Student: This nanobody covers a mostly helical surface of its target, a tail protein. What is that surface like?

The target sequence is: MSNETDNVITLETPIKRGEQLINSVTLMKPNAGTLRGLSLASVANADVDALIKVLPRITSPSLTEQEVGALDLVDMVALAGKVVGFLSPASAQ

The starting nanobody sequence is: QVQLQESGGGLVQAGGSLRLSCAASGSTSGILVMGWYRQAPGKQRELVAAILITGSTFYANSVKGRFTISRDNAANTVYLQMNSLKPEDTAVYYCNVQRRLPSGSWKNYWGQGTQVTVSS

Predicted structure:
């Protein structure tokens, strides 16, 4: 999985965009504005519908909702873990 | 260092049930995702189920409705209740833990695997 680069996820199943492949995405830590219009509780609980809406806002390259919804399960779980990690205090174990 | 101890595998007839357990020990702070993967002979390892520290769960379509993942966060232990087992569930099942290190880096940890064999 990850190397020493904390916010980069290498996708097990690259995303196709025409002739291009997206092999990895970088996640950006969300702030309150990033969550505008979304339930903080739903995002913090890694609700799939909430992830489909928030991941486009925090990935580079920016994924579409359709692309997030079509992620291989392993990749969705990895991204969900990162989102929960961003919203969890360091002391929450 | 996280050490993973799996248990609960074995031989069972089709339609039967098994419960897998995996306890994490060592440096267990920051364990955010726990899960089960499986690998049948000649096949790639596949995710079966995962559970986040929040309790949110993810299941492969092939096991939805038959398998239930749960975790005890205080004990750093993940469970897989496998009901209505089928011969195609035969595989080595691996525990996986994703831990966020104090540095902010992420590490995956894997168990040694436990054999599940479902006979007809």
């Amino acid at each position: 999985m990850s190397n020493e680069t904390d916010n980069v996820i290498t996708l097990e199943t690259p995303i196709k965009r025409g002739e291009q492949l997206i092999n990895s995405v970088t996640l950006m830590k969300p702030n309150a504005g990033t969550l505008r219009g979304l339930s903080l509780a739903s995002v913090a609980n890694a609700d799939v519908d909430a992830l489909i809406k928030v991941l486009p806002r925090i990935t580079s390259p920016s994924l579409t909702e359709q692309e997030v919804g079509a992620l291989d399960l392993v990749d969705m779980v990895a991204l969900a873990g990162k989102v929960v990690g961003f919203l969890s205090p360091a002391s929450a174990q | 260092q996280v050490q993973l101890q799996e248990s609960g595998g074995g031989l069972v007839q089709a339609g039967g049930s098994l419960r897998l357990s995996c306890a994490a020990s060592g440096s267990t702070s920051g364990i955010l995702v726990m899960g089960w993967y499986r690998q049948a002979p000649g096949k790639q390892r596949e995710l079966v189920a995962a559970i986040l520290i929040t309790g949110s769960t993810f299941y492969a379509n092939s096991v939805k409705g038959r398998f239930t993942i749960s975790r005890d966060n205080a004990a750093n232990t993940v469970y897989l209740q496998m009901n209505s087992l089928k011969p195609e569930d035969t595989a080595v099942y691996y525990c996986n833990v994703q831990r966020r290190l104090p540095s902010g880096s992420w590490k995956n940890y894997w168990g040694q695997g436990t054999q599940v064999t479902v006979s007809s």

Tutor: It is largely nonpolar. With each chain numbered sequentially, not by an antibody scheme, its center is the target helix bearing L73, V74, V77, A80, G81, K82, V84 and G85, with N45, V48 and D6 nearby. All structures and outcomes here are computed, and none comes from an experiment.

Student: What does F58L, in the binder's CDR2, do?

Tutor: It is predicted to weaken binding greatly. The F58 ring rests against the target's V48, L73, V77 and A80, whereas with leucine the model cannot place the binder reliably. Leucine is also hydrophobic, but probably too small to span that patch. F58 stays.

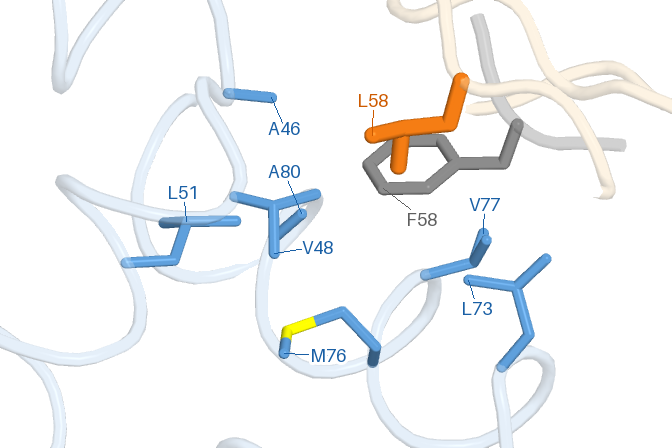
F58L is shown near target V48, L73, V77 and A80, with the old side chain gray, the new one orange and target residues blue. Only one of the repeated predictions is pictured each time, with dashes for its possible hydrogen bonds; the text goes by what most predictions agree on, which may be fewer bonds.

Student: And S56T, in the same loop?

Tutor: This candidate is expected to be a stronger binder. Threonine keeps serine's hydrogen bond to the backbone of target N45, and the binder's W106 gains a contact with target G85. The added methyl may steady the loop while preserving the hydroxyl. S56T is carried forward.

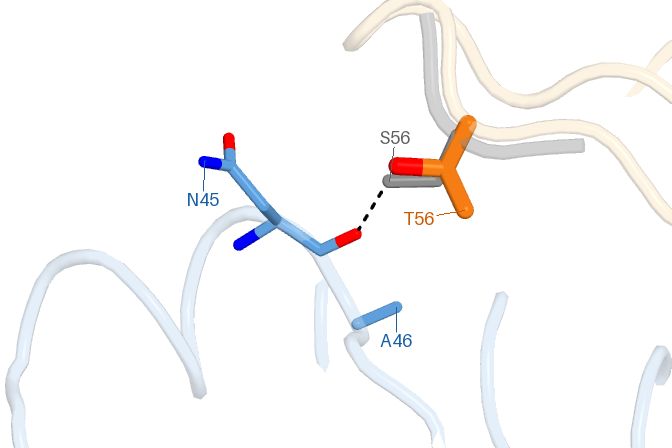
S56T is shown beside target N45 and A46.

Student: How does S103N, in CDR3, compare with the best design so far?

Tutor: Predicted binding is about the same. Neither serine nor asparagine touches the target consistently, so this polar swap has little to act on. S103 is retained.

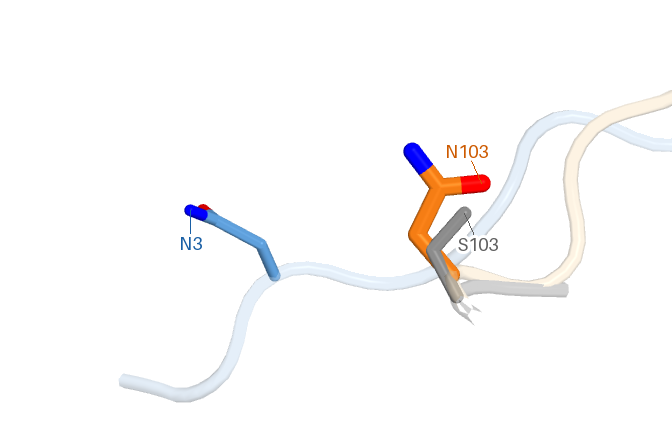
S103N is shown with target N3.

Student: What about R100F with G104F?

Tutor: Together they are expected to hurt. At binder position 100, phenylalanine still lies against target G85 but cannot make arginine's hydrogen bond to its backbone. Binder G104 only grazed target D6, while F104 contacts K29 and F86 and forms a backbone hydrogen bond with K82. The binder's W106 also loses G85. The new contacts apparently don't repay the losses, though neither substitution can be blamed individually. Both are dropped.

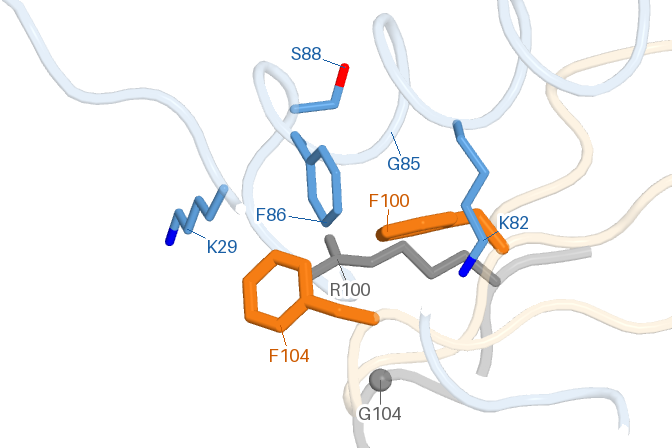
R100F and G104F are shown among target K29, K82, G85 and F86.

Student: What happens with L32I, in CDR1?

Tutor: Binding is predicted to improve. Leucine only brushes target G81 and G85, while isoleucine settles against G81 and V84. Glycine leaves the helix surface exposed, and a side chain branching nearer its own backbone may fit there more snugly. Although binder R100 loses its hydrogen bond to G85, this becomes the best design so far.

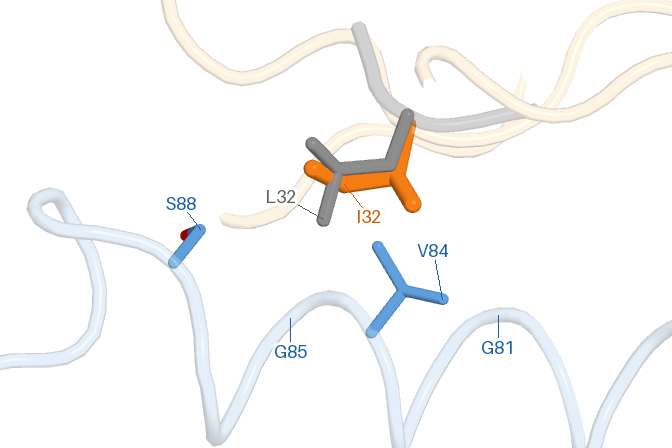
L32I is shown against target G81, V84 and G85.

Student: Suppose I53L and R100H come together?

Tutor: That pair is predicted to impair binding. Binder position 53, in CDR2, trades a faint contact with target V84 for one with S88. R100 lay against target G85 and S91; histidine keeps G85 and hydrogen-bonds to its backbone, but loses S91. Binder I32 also picks up G85. These contacts don't readily explain the decline, and the pair is discarded.

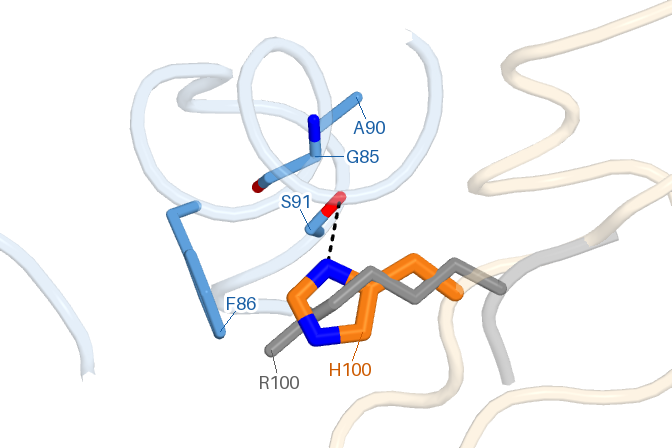
R100H is shown near target G85, F86, A90 and S91.

Student: How does V33W, in CDR1, fare?

Tutor: It is expected to be a far weaker binder. Valine lightly touches target V77 and G81, and with tryptophan no dependable binding arrangement emerges. There is probably no room for so large a ring against the helix. V33 stays.

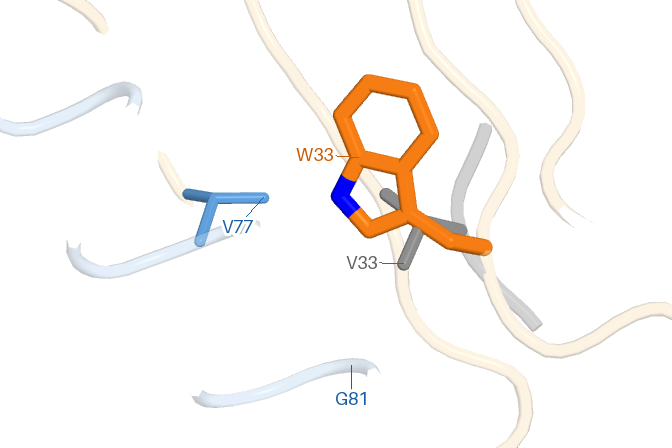
V33W is shown facing target V77 and G81.

Student: And I32H, next door?

Tutor: The prediction is that it weakens binding severely. Isoleucine fits against target G81 and V84, but the histidine candidate has no trustworthy placement. A flat, polar ring likely suits that nonpolar spot poorly, so I32 remains.

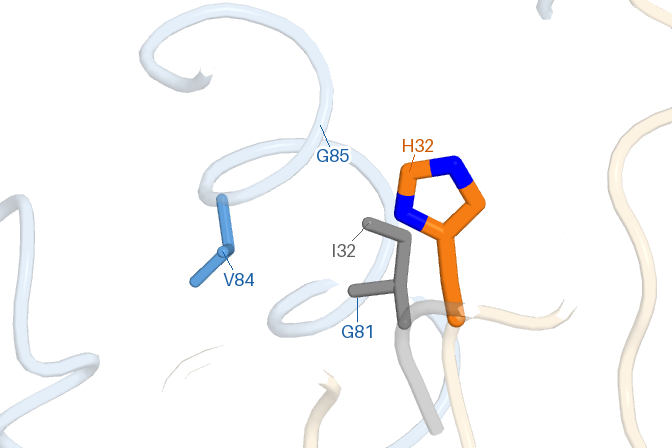
I32H is shown by target G81, V84 and G85.

Student: What do I31L and R100Q do together?

Tutor: They are predicted to strengthen binding. Binder position 31, in CDR1, has no lasting target contact with either side chain. Glutamine at 100 keeps arginine's contact with target G85 and gives up S91. A shorter, neutral side chain may sit more comfortably there, or leucine may shape CDR1, but the contacts don't say which matters. Both enter the best design so far.

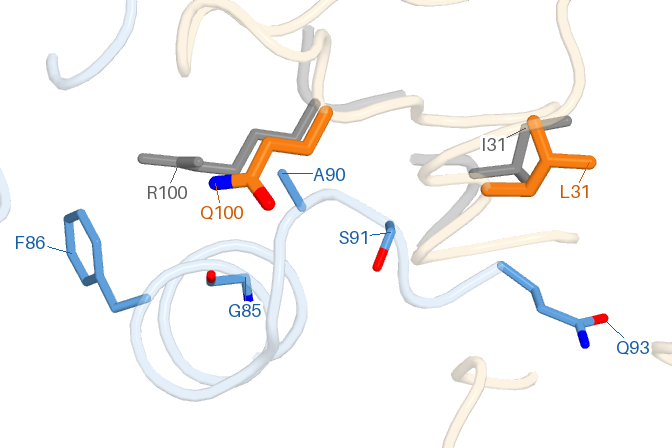
R100Q and I31L are shown with target G85, F86, A90, S91 and Q93.

Student: What about I53L by itself?

Tutor: It is expected to make little difference. Isoleucine just grazes target V84, and leucine makes no persistent contact, so little is lost. This hints that R100H caused the earlier pair's decline, although the surrounding design has since changed. I53 is kept.

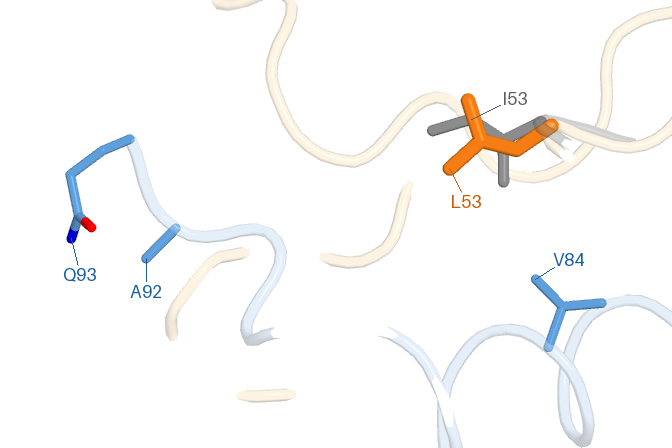
I53L is shown near target V84, A92 and Q93.

Student: What is the effect of W106E, in CDR3?

Tutor: It is predicted to impair binding. Tryptophan covers target G81, K82 and G85. Glutamate touches only K82, forming a salt bridge, and binder G104 gains a backbone hydrogen bond to the same lysine. An exposed charge pair competes with water and probably cannot replace a broad ring lying across the glycines. W106 stays.

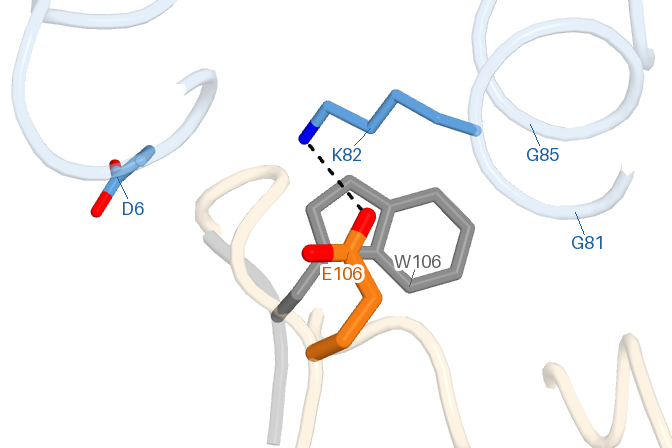
W106E is shown with target D6, G81, K82 and G85.

Student: And K107E, beside it?

Tutor: Binding is predicted to be essentially unchanged. Neither lysine nor glutamate holds a contact with the target, which likely explains why even a charge reversal passes unnoticed. It isn't adopted.

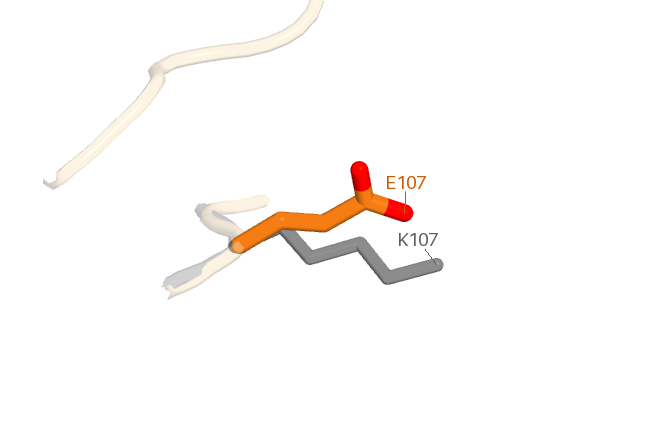
K107E is shown with no target residue close enough to draw.

Student: How about I53L with S105K?

Tutor: This candidate is expected to bind about as well as the best design so far. Binder position 53 again shifts its light touch from target V84 to S88. In CDR3, S105 hydrogen-bonds to target D6, while lysine instead lies against E4 and T5. Since I53L alone changes little, that hydrogen bond appears replaceable. Neither substitution is kept.

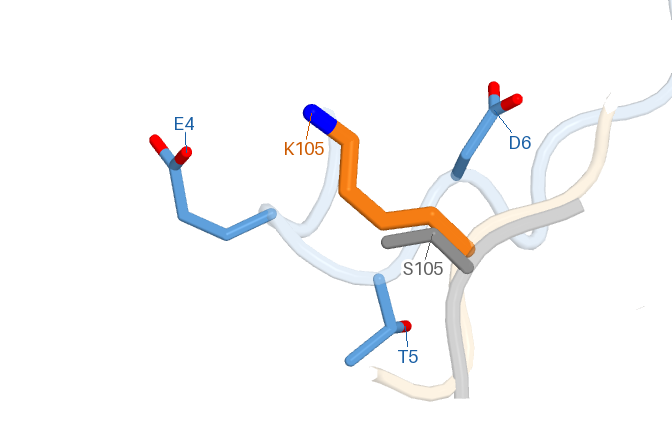
S105K is shown beside target E4, T5 and D6.

Student: What comes of Q100E with W106L?

Tutor: The combination is expected to hurt. Glutamine sits against target G85, which glutamate hardly reaches. Leucine at 106 retains tryptophan's contacts with target G81 and K82 but loses G85, while binder G104 gains a backbone hydrogen bond to K82. Uncovering G85 is a plausible cause and agrees with W106E, though the two substitutions can't be separated. Both are dropped.

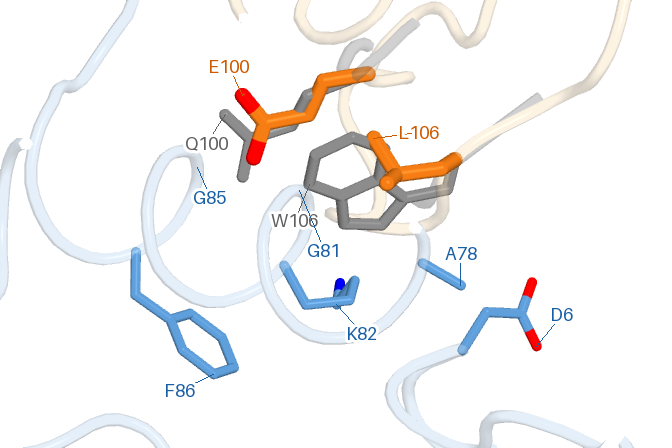
W106L and Q100E are shown around target G81, K82 and G85.

Student: What does L52H do in CDR2?

Tutor: It is predicted to weaken binding sharply. Leucine rests on target A80; histidine instead contacts G81 and hydrogen-bonds to its backbone, and the whole binder shifts. Binder Y37 now meets target L73 and V74, and binder R45 forms a salt bridge with target D72. However, binder I32 loses G81 and V84, and binder L47 loses V74. The polar ring seems to disrupt a nonpolar fit that the new contacts cannot make up for. L52 stays.

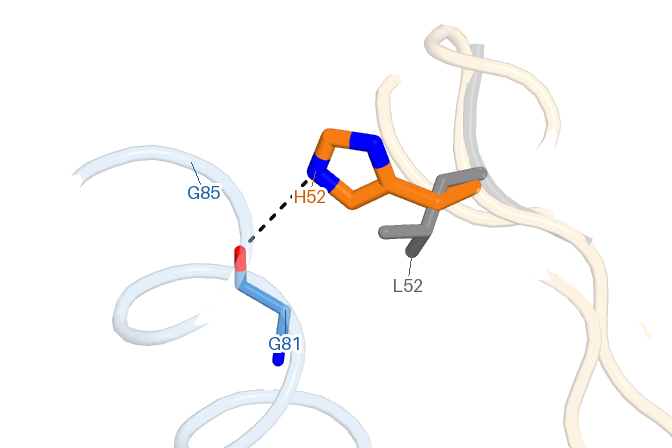
L52H is shown near target G81 and G85, with the old binder laid onto the new pose.

Student: And I53E?

Tutor: It is expected neither to help nor to hurt appreciably. Glutamate lies against target V84 more fully than isoleucine does, presumably through its carbon stem, with the charge left in water. As with leucine, the position seems tolerant. I53 remains.

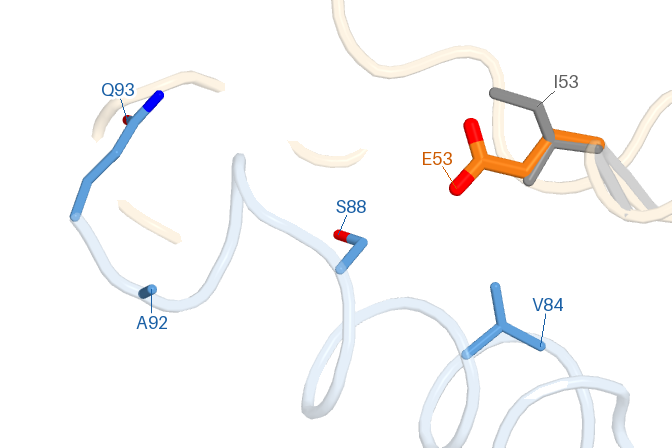
I53E is shown with target V84, S88, A92 and Q93.

Student: What about V33G?

Tutor: This is expected to be a much weaker binder. Valine's light contacts with target V77 and G81 disappear, which alone seems too little to explain the drop. Glycine may leave a cavity or loosen the loop. Together with V33W, it suggests that the position needs a side chain of about valine's size, so V33 is kept.

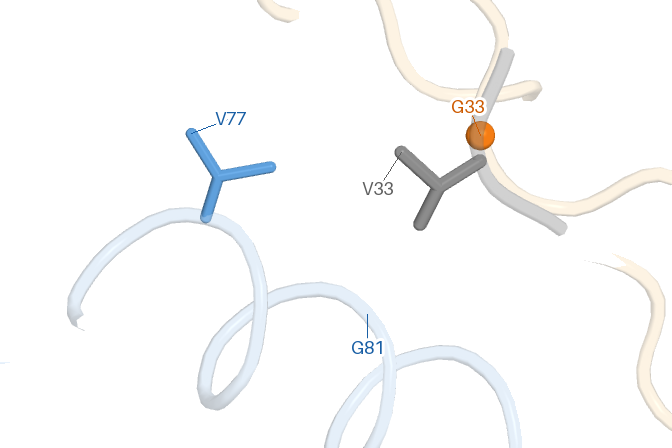
V33G is shown opposite target V77 and G81.

Student: How do T28Y and I32L, both in CDR1, turn out?

Tutor: They are predicted to impair binding. Binder position 28 makes no stable target contact as threonine or tyrosine. At 32, isoleucine's close fit on target G81 and V84 gives way to leucine's glancing contacts with G81, V84 and G85. That reversal is the likelier cause, given the earlier L32I result, though T28Y could contribute. Neither is retained.

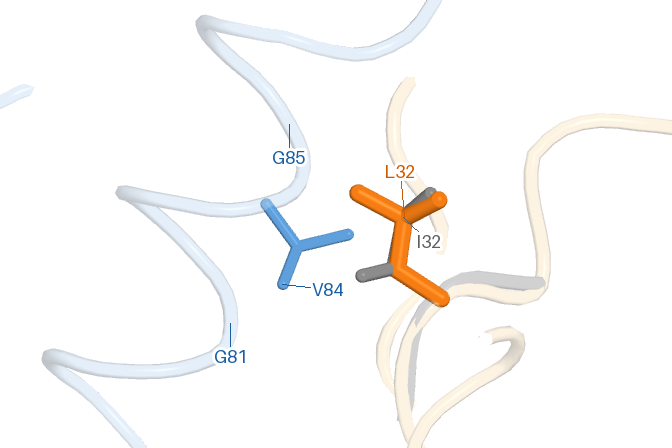
I32L is shown against target G81, V84 and G85.

Student: Which design comes out best overall?

Tutor: The one carrying I31L, L32I, S56T and R100Q. It is expected to be a far stronger binder than the starting nanobody, although its modelled interface is only moderately confident.

Its sequence is: QVQLQESGGGLVQAGGSLRLSCAASGSTSGLIVMGWYRQAPGKQRELVAAILITGTTFYANSVKGRFTISRDNAANTVYLQMNSLKPEDTAVYYCNVQRQLPSGSWKNYWGQGTQVTVSS

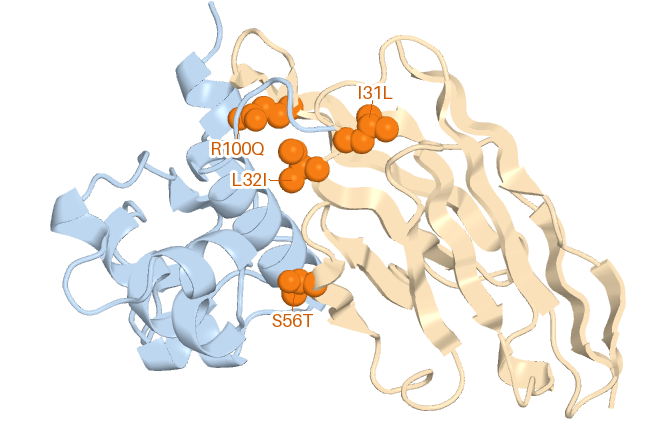
The final complex is shown with the target pale blue, the binder pale orange and the side chains that differ from the start as orange spheres.

Student: So what does this target want from a binder?

Tutor: The predictions favor closely fitted nonpolar side chains along its helix. The binder's aromatic F58 covers target L73, V77 and A80, L52 rests on A80, the branched I32 fits G81 and V84, and the broad W106 spans G81, K82 and G85. V33 seems to need its modest size despite touching so lightly. Binder L47, A50 and T54 also make contact, but no candidate varies them.

At the edge, threonine is favored at binder position 56, keeping a hydrogen bond to the backbone of target N45. Neutral glutamine at 100 suits the best design, though its benefit can't be separated from that of I31L. Positions 53, 103, 105 and 107 appear to tolerate the substitutions tried.

The predictions argue against shrinking F58 or W106, putting histidine at 32 or 52, and making position 33 much larger or smaller. On this surface, a new hydrogen bond or salt bridge is not expected to make up for losing the nonpolar fit on the helix.